The target was an Hpt (histidine phosphotransfer) domain-containing protein from an uncultured Sulfitobacter species. Its site was a largely helical surface, with a short stretch of loop, that mixed hydrophobic and charged side chains. The binder was a nanobody, numbered here sequentially along its chain rather than by an antibody convention. All structures and binding outcomes were computational predictions, and none came from an assay.

Target sequence: MKEPLEAAPEQSAVKAFSRMAPATVAEMLTIFPEEKLVDLVRKYVTDTSERLAKITEAGAAHDAKTIGEQAHSIKGSSLVLGFTDMAELARALEHRAREGQPCDDIISQIRSELADLVTCL

Starting nanobody: QVQLVESGGGLVQAGGSLRLSCAASGYISGLIFMGWYRQAPGKERELVAGIIWGLDSAYYADSVKGRFTISRDNAKNTVYLQMNSLKPEDTAVYYCAAFNRFSKGRLYWGQGTQVTVSS

Computed backbone of the complex, before any changes:
């Protein structure tokens, strides 16, 4: 680690973790250097963006099975990194897709949550 | 209770290969991380490679990138470390470690397997 940042907090690193559960951040930092955890968050955002694109395409095709599978994956990665709000949205989306229920509102909420996460990078 | 059992260590000449295995059993629900640490005599234990459940990626220490590959078999709850182009500085006890959402910040550890690379 570069010399401890004795001055202001590392802007990007603190901000990158701001939507993660604090306990999860603390646990992850016992495993990974801070810089590597930022890299994992960036990969999470990229992977989730790709899954959301697949969900959007599947919605247009009325493909609830694909929506459910992608939502399940977003839920799993969100729980791992402690993105609790995204995990709950993904769980709700998975449930609605499985039940044949309308998904557009939850998809929009997931898109909004992802956009907020992008602003933290 | 997560139990971790390593295997596959041994003696090999520089340039050679070994494959380590780590099987997880017990309360394996909620796994977040499984990976490999190593500790040479007189040195601190260091993370070598790891898999984060739920992410489509693996972590590698810079010293092993391109030479070591971690993989998993979800049906067997097992991770593997393929170690190629081994060097004498890879000599260490290799420990499997796991972390789940119920660990309260603690890693579960295996007993370790010795890897010795002769020059």
């Amino acid at each position: 680690m570069k010399e401890p940042l004795e001055a202001a907090p590392e802007q990007s690193a603190v901000k990158a973790f701001s939507r993660m559960a604090p306990a999860t951040v603390a646990e992850m930092l016992t495993i990974f250097p801070e810089e590597k955890l930022v890299d994992l968050v960036r990969k999470y955002v990229t992977d989730t963006s790709e899954r959301l694109a697949k969900i959007t395409e599947a919605g247009a095709a009325h493909d609830a099975k694909t929506i459910g599978e992608q939502a399940h994956s977003i839920k799993g990665s969100s729980l791992v990194l402690g993105f609790t709000d995204m995990a709950e949205l993904a769980r709700a989306l998975e449930h609605r897709a499985r039940e044949g229920q309308p998904c557009d509102d939850i998809i929009s909420q997931i898109r909004s949550e992802l956009a907020d996460l992008v602003t933290c990078l | 209770q997560v139990q971790l059992v390593e295997s596959g260590g041994g003696l090999v000449q520089a340039g050679g290969s070994l494959r380590l295995s780590c099987a997880a059993s017990g309360y394996i629900s909620g796994l977040i991380f499984m990976g490999w640490y190593r500790q040479a005599p007189g040195k601190e234990r260091e993370l070598v490679a790891g898999i984060i459940w739920g992410l489509d990626s693996a972590y590698y220490a810079d010293s092993v990138k391109g030479r070591f590959t971690i993989s998993r078999d979800n049906a067997k709850n097992t991770v593997y470390l393929q170690m190629n182009s081994l060097k004498p500085e890879d000599t260490a006890v290799y420990y499997c470690a796991a972390f789940n959402r119920f660990s309260k910040g603690r890693l579960y550890w295996g007993q370790g397997t010795q890897v010795t690379v002769s020059s």

The starting nanobody could not be placed reliably on the target. Each round mutated the parent sequence, meaning the best design so far, and was compared with it.

Grafting p.Ile52Val onto the parent sequence in round 1 improved its predicted grip on the target. A defined binding mode emerged, with the CDR2 valine against target Phe32. Valine kept isoleucine's branched, hydrophobic character with one carbon fewer, which perhaps fitted better beside the ring. The mutation was retained.

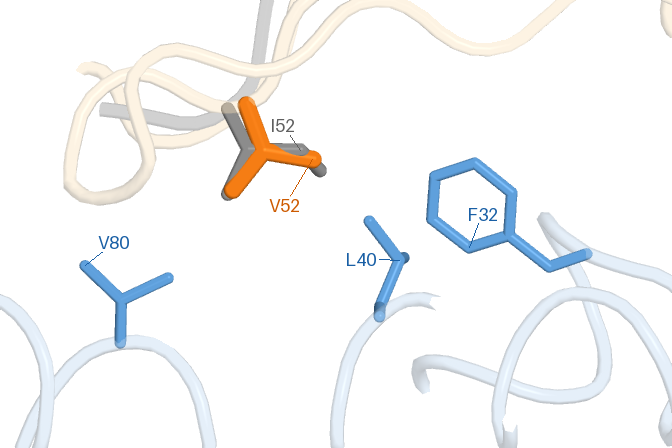
p.Ile52Val near target Phe32, Leu40 and Val80, with the old side chain in gray, the new in orange and the target's residues in blue. Throughout, dashed lines are the polar contacts of just the one model drawn; the text counts only contacts that most of the models share.

Under p.Ile32Trp, p.Ser57Gln and p.Phe99Trp in round 2, predicted affinity went down. In the parent sequence, CDR1 Ile32 had rested on target Val80, CDR2 Ser57 had grazed target Lys43, and CDR3 Phe99 had covered target Glu27 and Ile31. With all three enlarged, no dependable placement remained, possibly through crowding, and the variant was discarded.

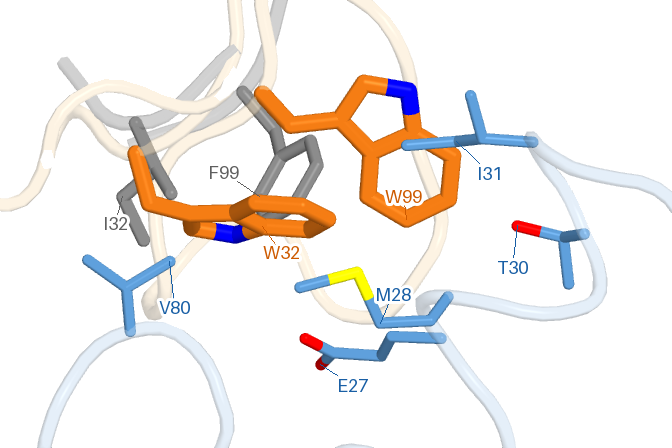
p.Phe99Trp and p.Ile32Trp with target Glu27, Met28, Ile31 and Val80.

Should the binder carry p.Ile32Phe and p.Phe33Ser, round 3 predicted, its affinity would fall. These CDR1 positions had supplied hydrophobic contacts, the first to target Val80 and the second to target Ile31 and Phe32. One gained a ring while the other lost one, and the binding mode became uncertain. Neither mutation was kept.

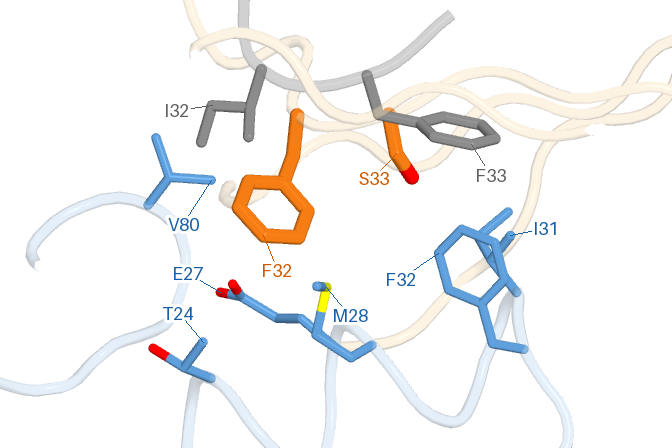
p.Ile32Phe and p.Phe33Ser with target Ile31, Phe32 and Val80.

What happened to predicted binding with p.Ser57Gly and p.Arg101Tyr in round 4 was that it dropped sharply. Binder Ser57 and CDR3 Arg101 had only brushed target Lys43 and Val80, respectively, yet the variant could not be positioned with confidence and was rejected. Those faint contacts did not explain so large a loss.

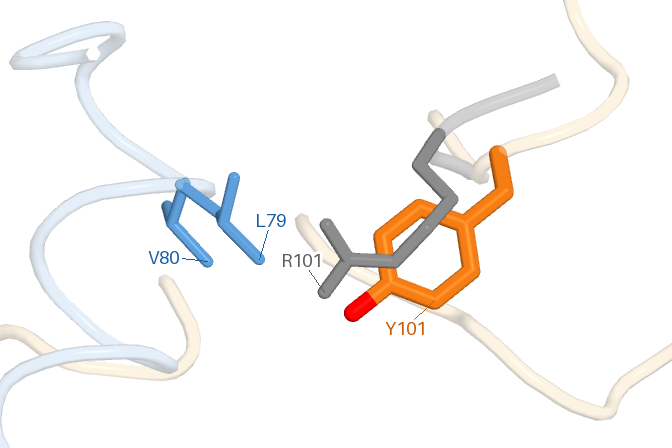
p.Arg101Tyr, laid onto the parent's pose, with target Leu79 and Val80.

Grafting p.Ser57Asp and p.Leu107Gln onto the parent sequence in round 5 left its predicted grip about the same. The aspartate met target Lys43 more fully than serine had, though without a salt bridge. The CDR3 glutamine preserved leucine's contact with target Ile31, and binder Arg101 reached target Leu79. The parent sequence stood.

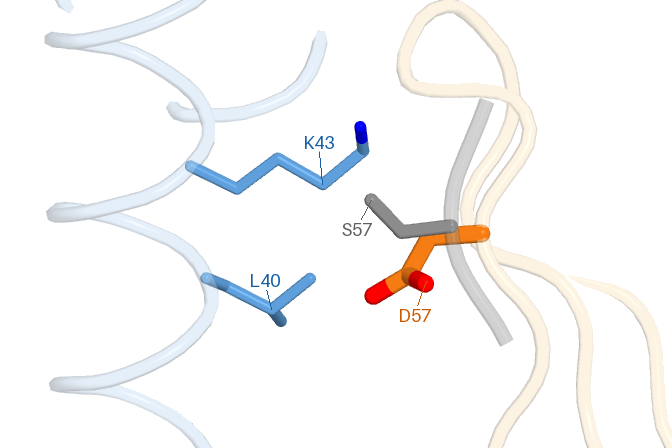
p.Ser57Asp with target Leu40 and Lys43.

Under p.Tyr59Leu and p.Phe99Leu in round 6, computed affinity went up, and both were adopted. CDR2 position 59 stayed on target Phe32 but exchanged target Lys36 for Lys43, while binder Tyr60 gained a backbone hydrogen bond to target Lys36. Removing the ring may have cleared that lysine's approach. Binder Leu99 held target Ile31 but lost Glu27.

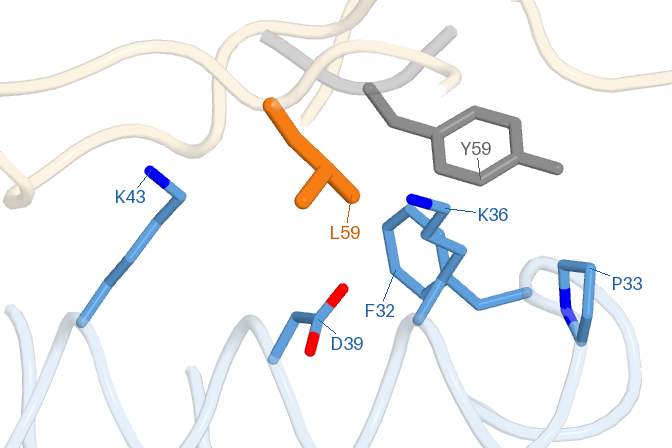
p.Tyr59Leu with target Phe32, Lys36 and Lys43.

With the binder carrying p.Gly54His in round 7, affinity was predicted to hold roughly steady. The CDR2 glycine had skimmed target Asp47 and Ser77, whereas histidine lay against target Gly76 and Ser77, and binder Phe33 regained target Ile31. The added contact brought no evident benefit, so glycine stayed.

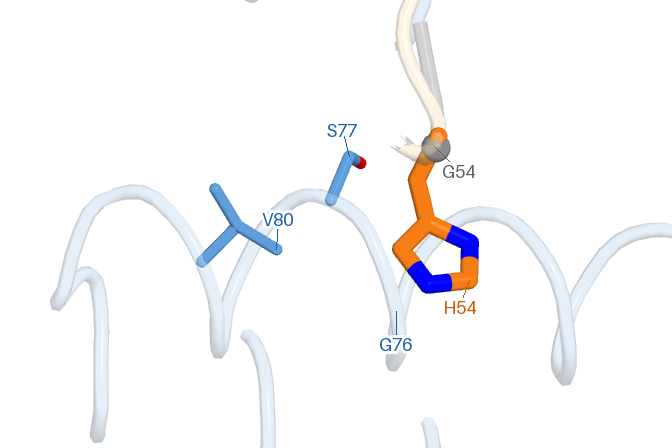
p.Gly54His with target Gly76, Ser77 and Val80.

What p.Leu99Phe did to predicted binding in round 8 was to raise it. The restored ring spanned target Glu27 and Ile31, where leucine had reached only Ile31. Binder Arg101 formed a salt bridge with target Glu27, and binder Phe33 and Val52 engaged target Ile31 and Phe32, respectively, although binder Leu107 left target Ile31. The broader side chain apparently seated CDR3 better. This reversion was kept, and it pointed to binder Leu59 as the source of the gain in round 6.

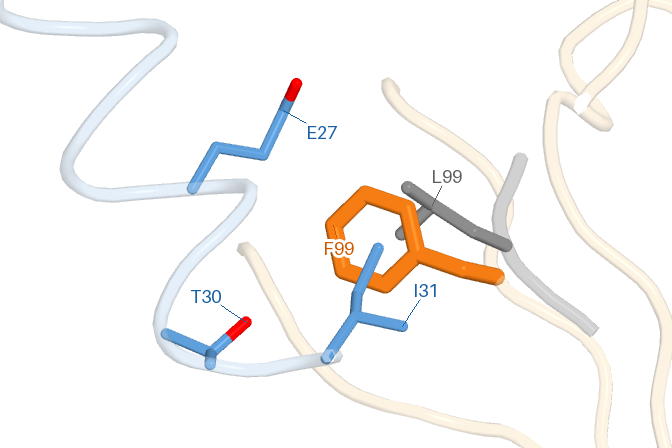
p.Leu99Phe with target Glu27, Thr30 and Ile31.

Grafting p.Val52Pro and p.Phe99Ser onto the parent sequence in round 9 greatly loosened its predicted grip. Binder Val52 had nestled against target Phe32 and Leu40, and binder Phe99 against target Glu27 and Ile31. Disturbing both hydrophobic contacts at once probably explained why no credible complex remained. The pair was dropped.

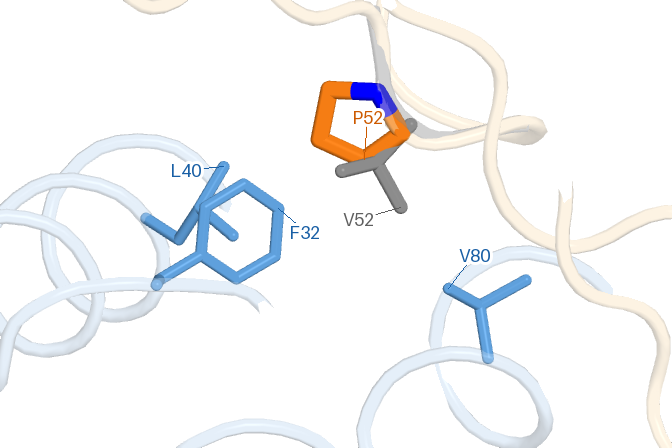
p.Val52Pro with target Phe32, Leu40 and Val80.

Under p.Ile32Val, p.Ala58Leu and p.Leu59Tyr in round 10, modelled affinity went down steeply, and none was kept. The shortened binder residue 32 only grazed target Met28 and Val80, and CDR2 position 58 lost its faint touch on target Lys43. Binder Tyr59 retained target Phe32 but traded Leu40 and Lys43 for Lys36. The Tyr60 hydrogen bond disappeared, as did binder Arg101's links to target Glu27 and the Val80 backbone.

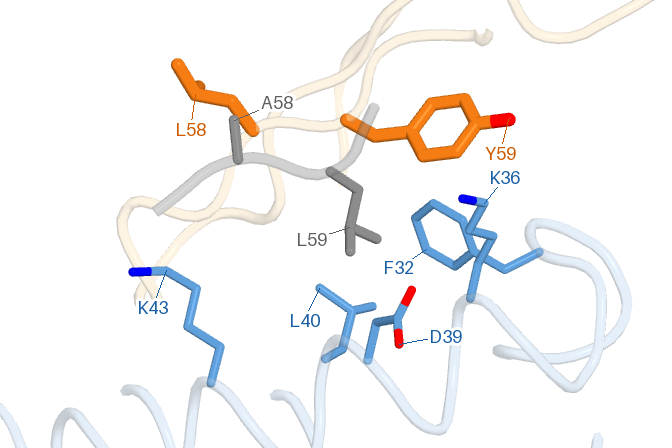
p.Leu59Tyr and p.Ala58Leu with target Phe32, Lys36, Leu40 and Lys43.

Should the binder carry p.Ala58Thr alone, round 11 predicted, its affinity would fall. Threonine lacked alanine's marginal contact with target Lys43, and binder Arg101 lost its salt bridge to target Glu27. That loss, in a different loop, suggested an indirect effect. The parent sequence was unchanged.

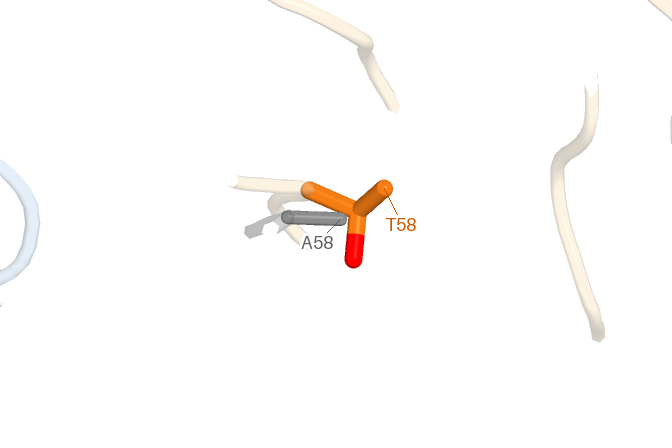
p.Ala58Thr, with no target residue close enough to be drawn.

What happened to predicted binding with p.Trp53Pro and p.Ala58Thr in round 12 was that it went up, and both were carried forward. Neither new side chain held the target, whereas the old ones had skimmed target Val80 and Lys43. Binder Leu55 gained target Val80 and released Tyr44, and binder Val52 left target Leu40. Since the threonine alone had been unfavorable, proline seemed responsible, alone or in partnership, perhaps by constraining CDR2.

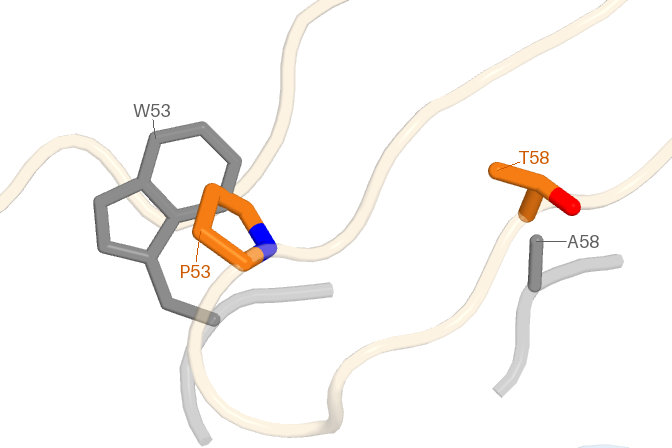
p.Ala58Thr and p.Trp53Pro, with no target residue near enough to be drawn.

Grafting p.Ile32Met and p.Leu59Trp onto the parent sequence in round 13 loosened its predicted grip severely. Methionine reached target Val80, where isoleucine had by then only brushed target Met28. Tryptophan kept target Phe32 but, like tyrosine, swapped Leu40 for Lys36. Binder Leu55 shifted from target Val80 to Tyr44, and binder Val52 regained target Leu40. The Tyr60 hydrogen bond was lost, along with one from framework Tyr37 to the target Ile31 backbone. The variant was set aside.

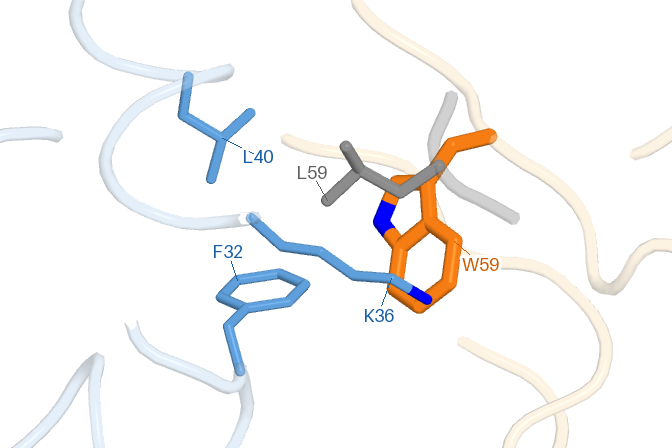
p.Leu59Trp with target Phe32, Lys36 and Leu40.

Under p.Leu59Tyr alone in round 14, predicted affinity went down sharply, so leucine remained. The ring lay on target Phe32, Pro33 and Lys36, abandoning Leu40. New contacts, including a backbone hydrogen bond from binder Thr58 to target Lys36, did not offset losing the Tyr37 and Tyr60 hydrogen bonds and binder Asp62's salt bridge to target Lys36. An aromatic side chain here appeared to disrupt the framework's hold on that lysine.

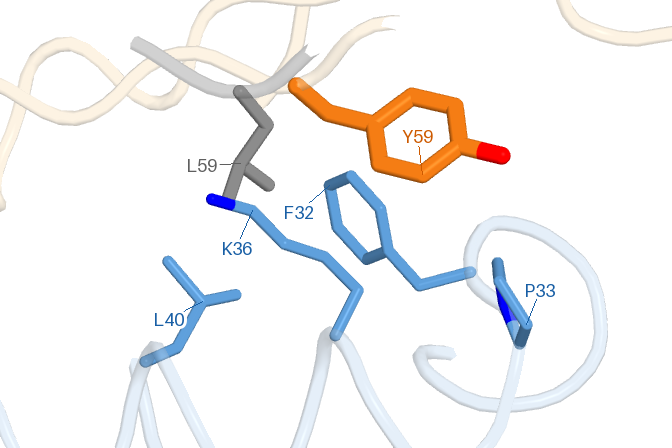
p.Leu59Tyr with target Phe32, Pro33, Lys36 and Leu40.

With the binder carrying p.Leu31Ile and p.Leu59Tyr in round 15, affinity was predicted to fall. CDR1 position 31 made no lasting contact in either form. Tyrosine again exchanged target Leu40 for Lys36, and the same three framework interactions vanished. The contacts did not show why this decline was milder, and neither mutation was retained.

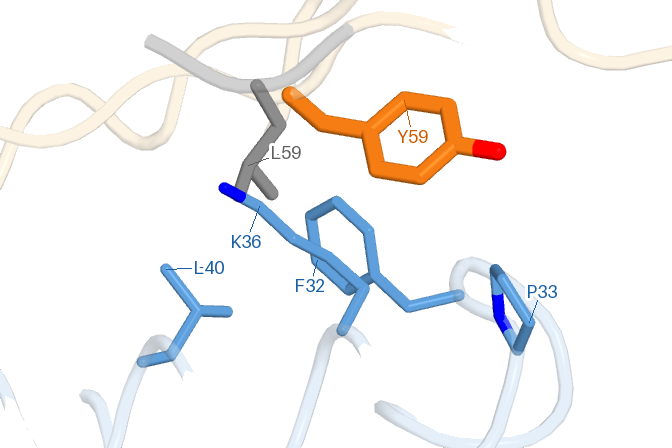
p.Leu59Tyr beside target Phe32, Pro33, Lys36 and Leu40.

What p.Ile28Thr, p.Ser57Ala and p.Phe102Ala did to predicted binding in round 16 was to raise it greatly, and all were adopted. Binder positions 28 in CDR1 and 102 in CDR3 stayed off the target before and after. Alanine at 57 leaned on target Lys43 as serine had, and binder Ile32 regained target Val80. These modest changes did not account for the size of the gain, and no single mutation could be credited.

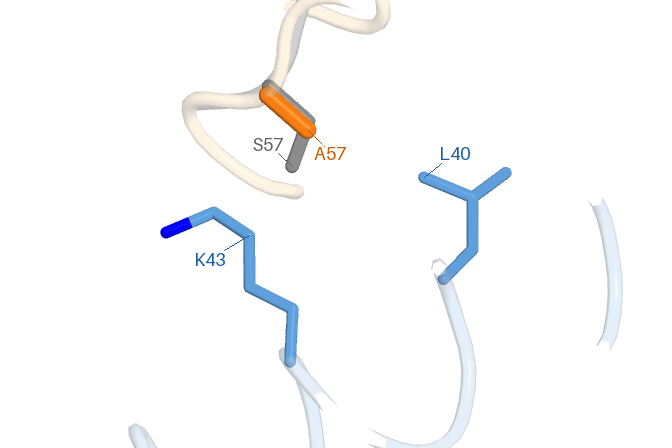
p.Ser57Ala with target Leu40 and Lys43.

Grafting p.Leu55Phe and p.Leu107Ile onto the parent sequence in round 17 markedly loosened its predicted grip. CDR2 Leu55 had sat among target Leu40, Ser77, Val80 and Leu81, and phenylalanine exchanged Val80 for Tyr44. Binder Leu59 gained target Lys43, but binder Asp56 lost its backbone hydrogen bond to that lysine. Binder position 107 still only grazed target Thr30, so a poorly fitting ring was the likelier cause. Both were discarded.

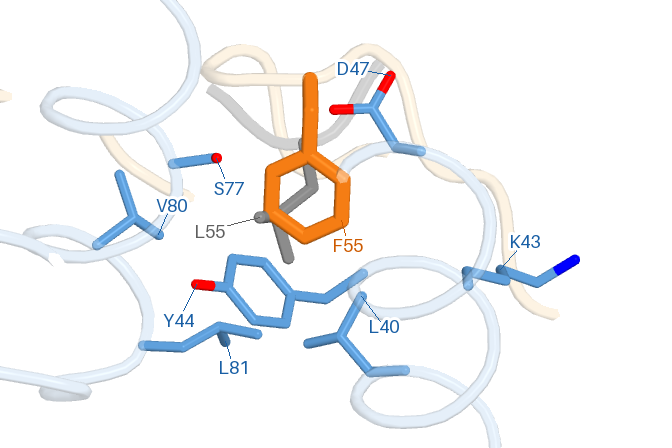
p.Leu55Phe with target Leu40, Tyr44, Ser77, Val80 and Leu81.

Under p.Ile32Ala and p.Ala57Tyr in round 18, computed affinity went down steeply, and the parent sequence stood. Alanine no longer reached target Val80, while tyrosine added target Leu40 to the Lys43 contact. Binder Asp56 lost its hydrogen bond to target Lys43, binder Arg101 lost one to the target Leu79 backbone, and framework Leu47 left target Pro33. A gap at one position and bulk at the other may have unseated the binder.

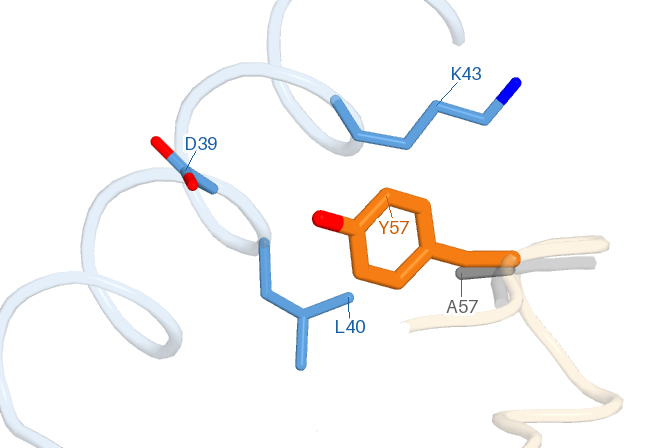
p.Ala57Tyr with target Asp39, Leu40 and Lys43.

The best design was that of round 16, which had a confidently modelled interface and was predicted to bind far better than the start. It carried p.Ile28Thr, p.Ile52Val, p.Trp53Pro, p.Ser57Ala, p.Ala58Thr, p.Tyr59Leu and p.Phe102Ala.

Final nanobody: QVQLVESGGGLVQAGGSLRLSCAASGYTSGLIFMGWYRQAPGKERELVAGIVPGLDATLYADSVKGRFTISRDNAKNTVYLQMNSLKPEDTAVYYCAAFNRASKGRLYWGQGTQVTVSS

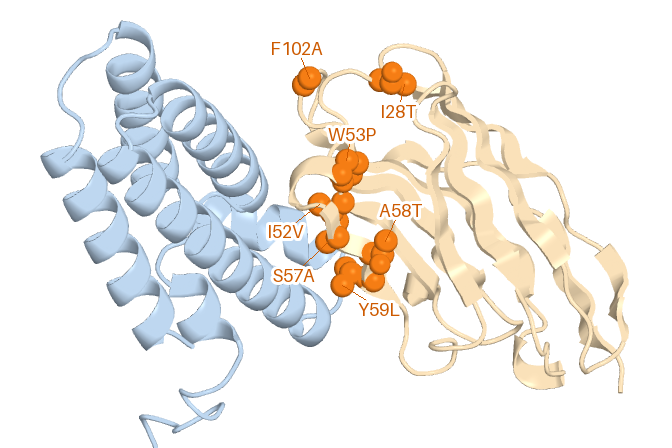
The whole final complex, with the target in pale blue, the binder in pale orange and side chains differing from the start as orange spheres.

The predictions favored compact aliphatic side chains on the target's hydrophobic surface: binder Val52 and Leu59 against target Phe32 and Leu40, binder Leu55 among target Leu40, Ser77, Val80 and Leu81, and binder Ile32 on target Val80. Phenylalanine suited binder positions 33 and 99, beside target Ile31. Around this core, binder Arg101 paired with target Glu27 and the backbone of Leu79 and Val80, while binder Asp56 and Ala57 met target Lys43. The framework contributed too, through Tyr37 at the target Ile31 backbone, Leu47 on target Pro33, and Tyr60 and Asp62 at target Lys36.

The clearest feature to avoid was an aromatic ring at binder position 59, which consistently cost the Tyr60 hydrogen bond. Rings at 55 or 57 and every replacement of binder Ile32 were also disfavored, although these were tried only alongside other mutations. Overall, the predictions favored closely fitting side chains that left the surrounding polar interactions intact over larger ones that merely touched more of the target.